The target is a bacterial protein containing an ATP-citrate synthase citrate-binding domain, and the sequence used may cover just one domain.

Target sequence: MDHRGVAGRLVEFPGSLGLLIGGGGASLTIFDAILRHGGEPANYCEIGGNPTPDKVARLTELIVNQPKVERLAVIMNVVNNTQADLIAEGVIRGIIAAGKVPEETIVMFRLPGSGEQRCREILAAHHVAFTDRSVAIDEAALKAVDAVRAVKGTEVRTLT

Starting minibinder, 64 residues: GLSYYDRIADRFVNMALKYADKEELEEMADYFKQYADSGDYNEEEREIFRMLVDDFIKKEEARQ

Here is the predicted structure of the unmutated complex.
């Protein structure tokens, strides 16, 4: 089954960091920032300007269901028609549908704009931090890459 | 500017060329061409997608 046919905008790479990125050309800027900071993306995607929660949930589930994907970064630039709360609804549903825990999966959720207050409430209910526009896209990408590295570097040491 | 977006496109295409076969690259180029022709994006965004498609074509031809 060709996963590209389902999402239409999902390209697979061999890394372990799943990306849900968007806002048109910003998706390429975000992907580039991940690479520049030494991140290892599992995919490229472009979610569109105003996706439904159902579309977001299906794409999220596809991304995090891949065996190689260990963590998810959600990073977007905001245009007027992107609804942050609808994205959060979709992301949470997709992670849960994949049998995973949002708090353990999401390393970055940066989505300033419309619906931000409800987005914060949805994420807080699942113990996921929200990152607003005070953090630029490049910095959000760096924080995501650093968080993935920190987890990989410390997992063995915490067993004892 | 354009040199900034050229570097963004270049890095993405180099990543794609490393891991995708010819058929996958053609599909990606088709997707990005559709984005460039779409009314869903502003002109700057469409130009980035055009530059990405052009870079795919040039680099795939150079690889043979």
């Amino acid at each position: 089954m060709d996963h590209r046919g389902v999402a239409g905008r999902l390209v697979e790479f061999p890394g372990s960091l799943g990306l849900l990125i968007g806002g048109g050309g910003a998706s390429l800027t975000i992907f580039d920032a991940i690479l520049r900071h030494g991140g290892e993306p599992a995919n490229y995607c472009e979610i569109g300007g105003n996706p439904t929660p159902d579309k977001v949930a299906r794409l999220t589930e596809l991304i995090v269901n891949q065996p190689k994907v260990e963590r998810l970064a959600v990073i977007m630039n905001v245009v007027n028609n992107t609804q942050a709360d609808l994205i959060a609804e979709g992301v949470i549903r997709g992670i849960i549908a994949a049998g995973k825990v949002p708090e353990e999966t999401i390393v970055m959720f940066r989505l300033p704009g419309s619906g931000e207050q409800r987005c914060r409430e949805i994420l807080a209910a699942h113990h996921v931090a929200f990152t607003d526009r005070s953090v630029a896209i490049d910095e959000a990408a760096l924080k995501a890459v650093d968080a993935v590295r920190a987890v990989k570097g410390t997992e063995v040491r915490t067993l004892t | 500017g354009l040199s900034y977006y050229d570097r963004i496109a270049d890095r993405f295409v180099n990543m794609a060329l490393k891991y995708a076969d010819k058929e996958e690259l053609e599909e990606m180029a088709d997707y990005f061409k559709q984005y460039a022709d779409s009314g869903d994006y502003n002109e700057e965004e469409r130009e980035i997608f055009r530059m990405l498609v052009d870079d795919f074509i040039k680099k795939e031809e150079a690889r043979q």

The site comprised a target helix bearing L28, F31, D32, L35 and R36, together with loops carrying R9, V11, F13, G24, Y44 and E46. All structures and binding effects described here were computed, and none was measured. Each variant was made from the best design so far, called the template.

The first variant was R11W/Y31F. On binder helix 1, R11 had formed a salt bridge with target D32 and lain against L35 and R36; on helix 2, Y31 had touched target G8. The variant was predicted to bind worse and had no reliable placement. Losing the salt bridge was a plausible cause, though the edits were not separated.

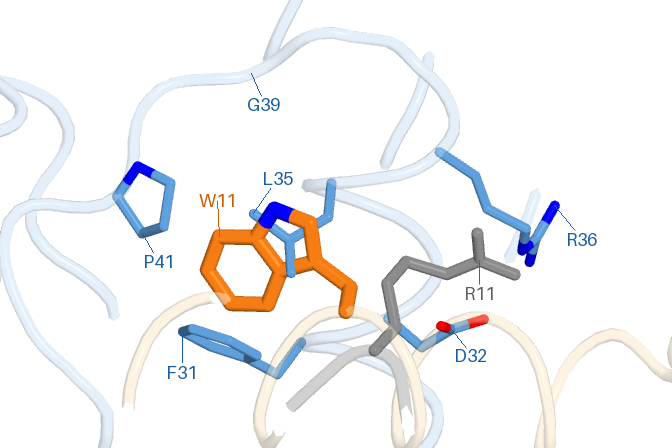
R11W overlaid on the template's pose near target D32, L35 and R36, with the old side chain gray, the new one orange and target residues blue. In every panel, a dashed line is a polar contact in that particular model; the text counts only contacts that most of the models share.

E27G/Y31E changed two helix 2 residues: E27, which had paired with target R4, and Y31, beside target G8. It came out ahead in the prediction and became the template. G27 only grazed target R9, but E31 lay against that arginine and hydrogen-bonded to its backbone, while binder F49 gained contact with target G24. These gains may have outweighed the lost salt bridge.

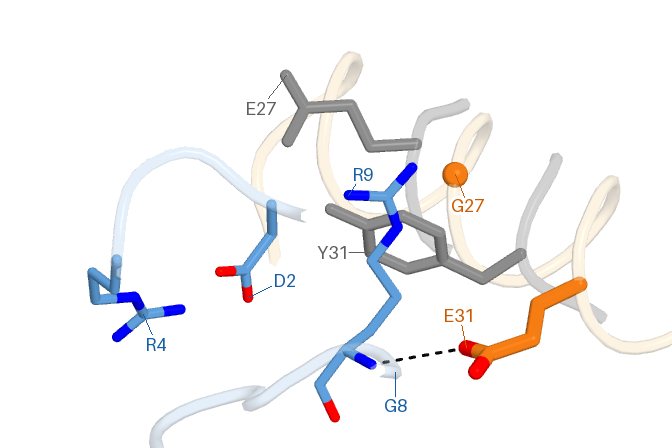
E27G and Y31E with target R4, G8 and R9.

In Y19K/F32I, binder Y19 had rested on target F13 and P14, and F32 had brushed target L28 and Y44. Predicted binding was far worse, with no dependable pose. Lysine probably suited that nonpolar patch poorly, although removing the F32 ring could also have mattered.

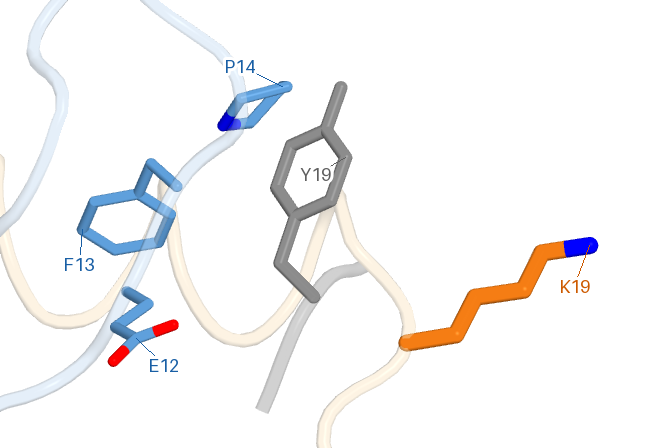
Y19K overlaid on the template's pose beside target F13 and P14.

E31N/Y41W replaced the glutamate bonded to target R9 and a loop tyrosine lying on target G24. The pair came out behind in the prediction. W41 covered target G23 and G24, but N31 scarcely reached R9, suggesting that the larger ring did not make up for the lost hydrogen bond.

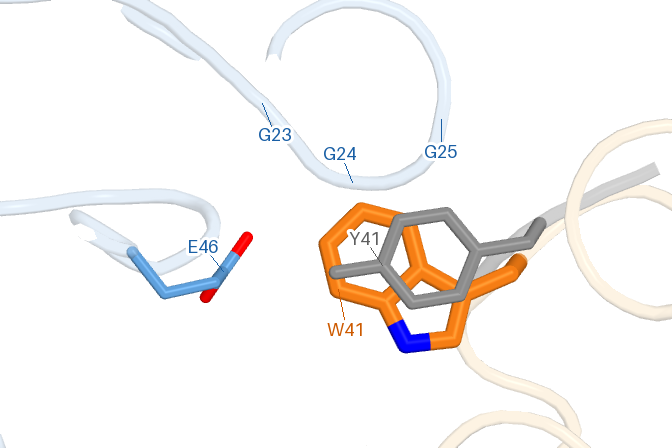
Y41W with target G23, G24 and E46.

A16S/E31M altered A16, at the edge of target F13, and the same glutamate at target R9. It was predicted to bind better, and both edits were kept. S16 remained marginal, while M31 lay against R9 without the hydrogen bond, and binder I8 lost contact with target D32. Methionine may have suited the arginine's hydrocarbon stem, but its contribution was not isolated.

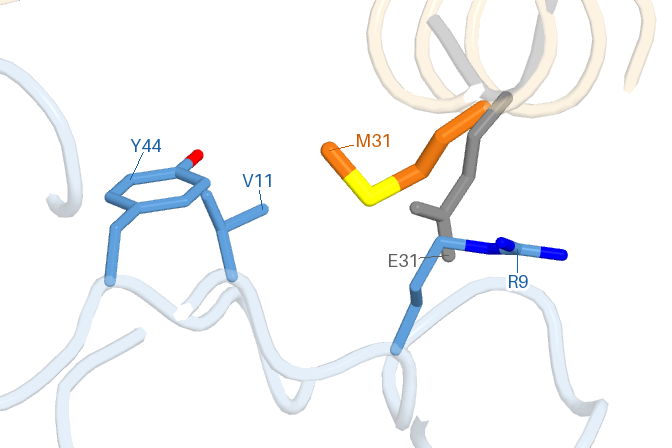
E31M near target R9, V11 and Y44, with the old binder overlaid on the new pose.

F12M/Q34F exchanged binder F12, nestled among target F13, L28, F31 and Y44, and Q34, which had skimmed target R4. The variant fell far behind in the prediction and could not be placed with confidence. A flexible methionine may have filled this largely aromatic pocket less well than a flat ring.

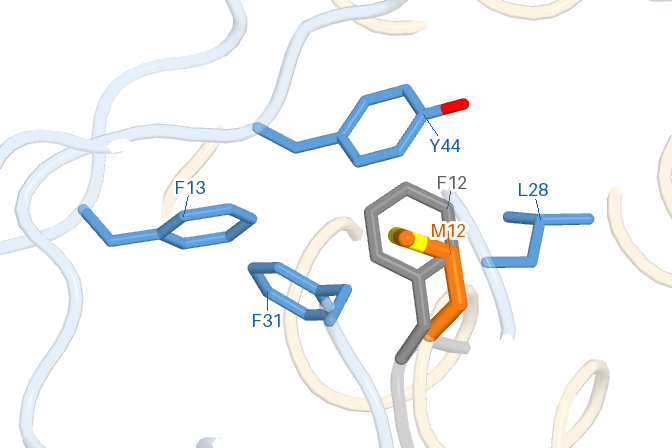
F12M among target F13, L28, F31 and Y44.

F12L/Y19L put leucine both in that pocket and where Y19 had met target F13 and P14. It was predicted to bind far worse. The binder shifted: L19 kept both partners, but L12 lost target L28, and binder M15 lost target P41. New contacts formed elsewhere, yet nonpolar character alone seemed insufficient at one or both edited positions.

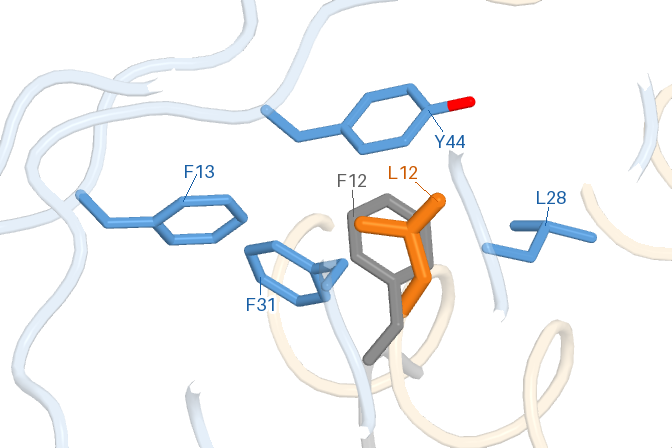
F12L with target F13, L28, F31 and Y44.

Y4K/S38N involved binder Y4, in faint contact with target T29, and S38, a loop residue without a lasting partner. The pair was predicted to be very harmful. Neither new residue engaged the target steadily; binder I8 regained target D32, and R11 no longer lay against target R36. These small changes did not explain so large an effect.

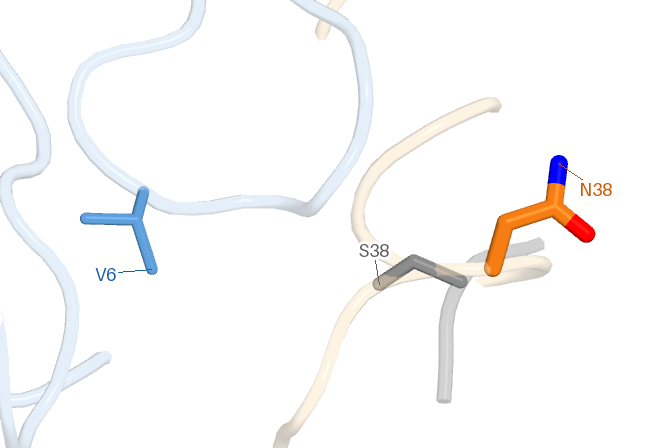
S38N with target V6.

R11Y, made alone, replaced the arginine that had bridged to target D32 beside L35 and R36. The variant was predicted to bind far worse, and no reliable pose emerged. Since tyrosine carries no positive charge, pairing with D32 was probably worth more than relief from the like charge of R36.

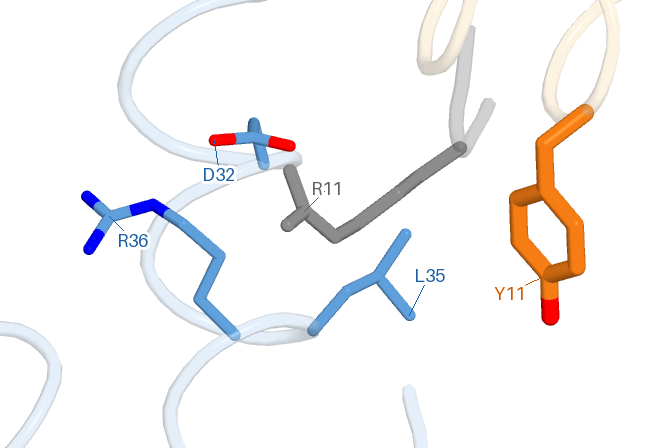
R11Y beside target D32, L35 and R36.

E45D shortened a helix 3 side chain that had only brushed target G23, G24 and G25. It came out far ahead in the prediction and entered the template. D45 settled against G24 and hydrogen-bonded to the backbone of G25. Glycines leave their backbone accessible, and with charge unchanged, the gain likely came from the shorter side chain fitting it better.

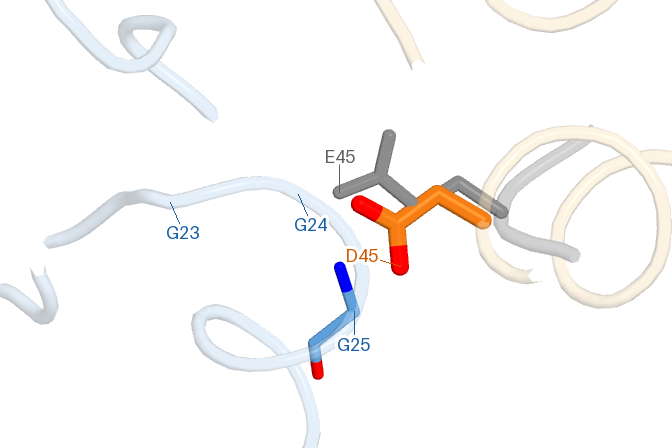
E45D with target G23, G24 and G25.

M15Q/M31E replaced two binder methionines: M15 had contacted target F13, F31, L35 and P41, and M31 by then touched target R9 and V11. Predicted binding was far worse, and the placement was uncertain. Glutamate had served at position 31 in an earlier template, so suspicion fell mainly on the polar amide of Q15 in nonpolar surroundings.

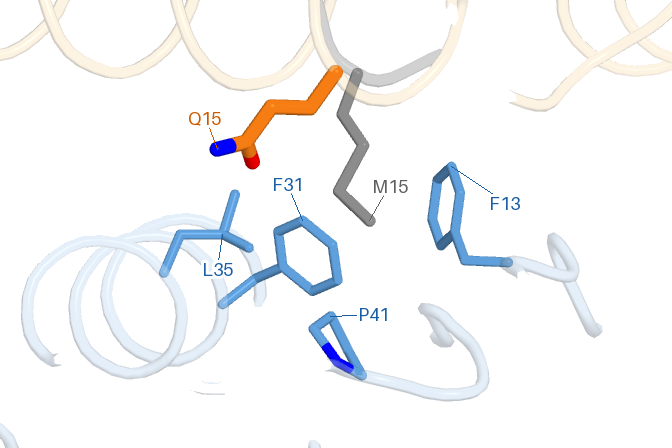
M15Q overlaid on the template's pose among target F13, F31, L35 and P41.

I8V/L52I changed two binder residues that had both leaned on target L28. The variant came out behind in the prediction. The pose moved, with I52 still on L28 and V8 on target T29 instead. These beta-branched replacements may have fitted around L28 less closely.

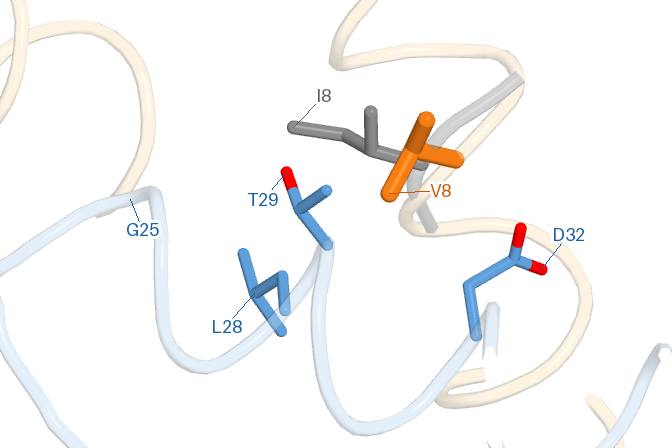
I8V near target L28, T29 and D32.

F32I/Y41D removed two binder rings. F32 had rested on target Y44, while Y41 had touched target G24 and hydrogen-bonded to E46. The variant was predicted to bind far worse and lacked a trustworthy pose. D41 may have been repelled by E46, but F32I had also appeared in an earlier large loss, so either edit could have been responsible.

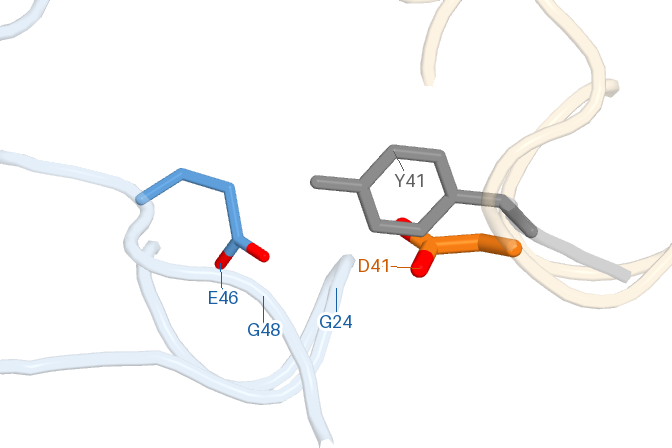
Y41D overlaid on the template's pose near target G24, E46 and G48.

M15R/D21E changed the methionine amid target F13, F31, L35 and P41, along with a loop aspartate that had no steady contact. The pair was predicted to be harmful. R15 kept those partners except P41, binder R11 lost target L35, and E21 stayed unengaged. Arginine's long stem may have partly imitated methionine, at the cost of bringing charge to a nonpolar patch.

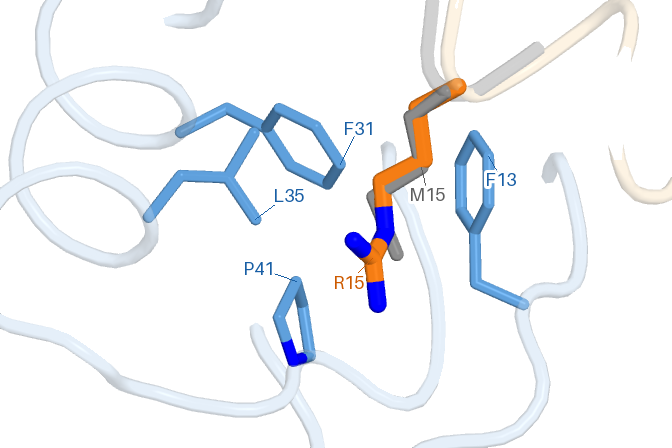
M15R among target F13, F31, L35 and P41.

F49E replaced a helix 3 ring that had lain on target G24. This edit came out far behind in the prediction, leaving no confident placement. Glutamate probably sacrificed nonpolar packing while adding negative charge near target E46.

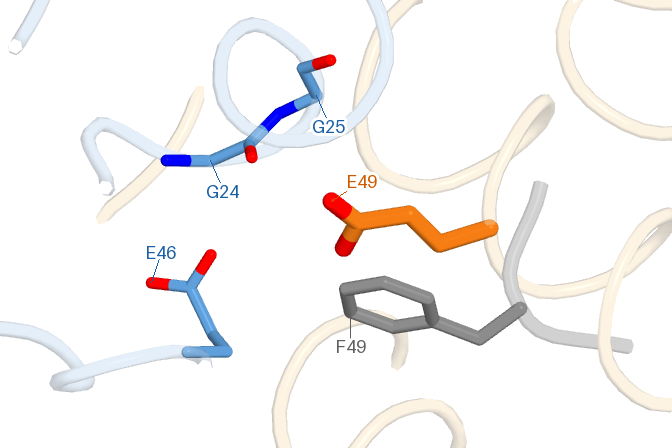
F49E with target G24, G25 and E46.

In E24T/I48H, binder E24 had touched target V6, and I48 had grazed target G25 and L28. The variant was predicted to bind worse. In a shifted pose, T24 met target V11 and H48 had no steady partner. Binder Y4 and Y5 gained contacts, but F12 lost target F13, suggesting that gains at the periphery did not repay a disturbed center.

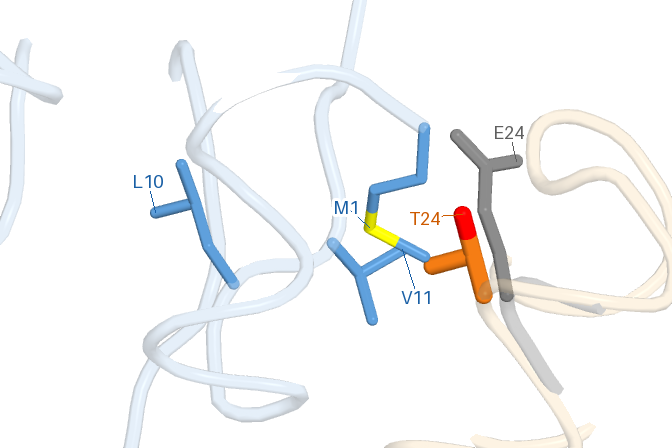
E24T near target M1, L10 and V11, with the old binder overlaid on the new pose.

M15P/E23R replaced M15, on the patch around target F31 and L35, and E23, which had no regular target contact. The pair was predicted to be very harmful, and no dependable pose was found. Proline lacks the backbone hydrogen that a helix uses, so it may have distorted helix 1 as well as removing the methionine's contacts.

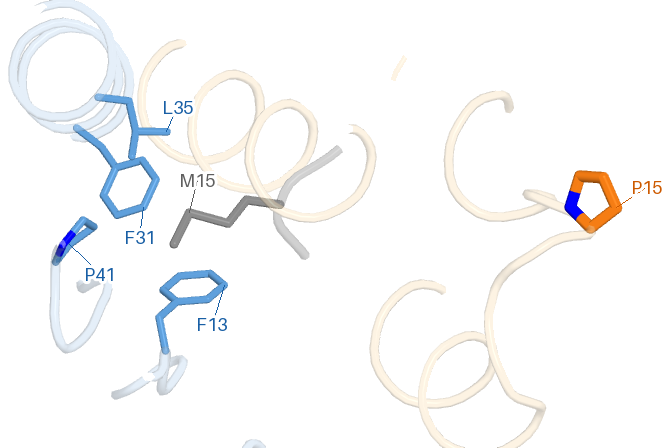
M15P overlaid on the template's pose near target F13, F31, L35 and P41.

The best design carried A16S/E27G/Y31M/E45D relative to the start. It was predicted to bind far better than the starting binder, with a confidently modelled interface.

Final sequence: GLSYYDRIADRFVNMSLKYADKEELEGMADMFKQYADSGDYNEEDREIFRMLVDDFIKKEEARQ

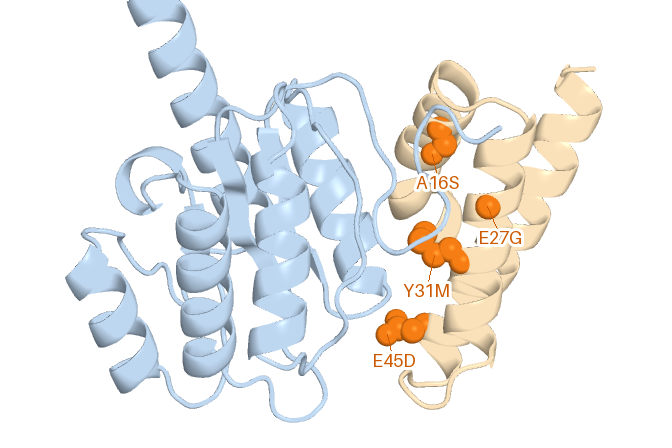
The final complex, with the target pale blue, the binder pale orange and side chains that differ from the start as orange spheres.

The predictions favored a nonpolar face on binder helix 1: I8 on target L28, an aromatic F12 among target F13, L28, F31 and Y44, a flexible M15 reaching target L35 and P41, and the Y19 ring over target F13 and P14. Beside this face they favored a positive R11 paired with target D32. On helix 2, the preferred design placed M31 along target R9 and V11, and F32 on target Y44. Around target G24, it used the rings of Y41 and F49 and a short, acidic D45 bonded to the target backbone.

Single edits supported R11, D45 and F49; the other preferences rested on paired edits and were less certain. The predictions argued against aromatic replacements for R11, polar residues or proline at binder position 15, and trading the binder's interface rings for aliphatic or charged side chains.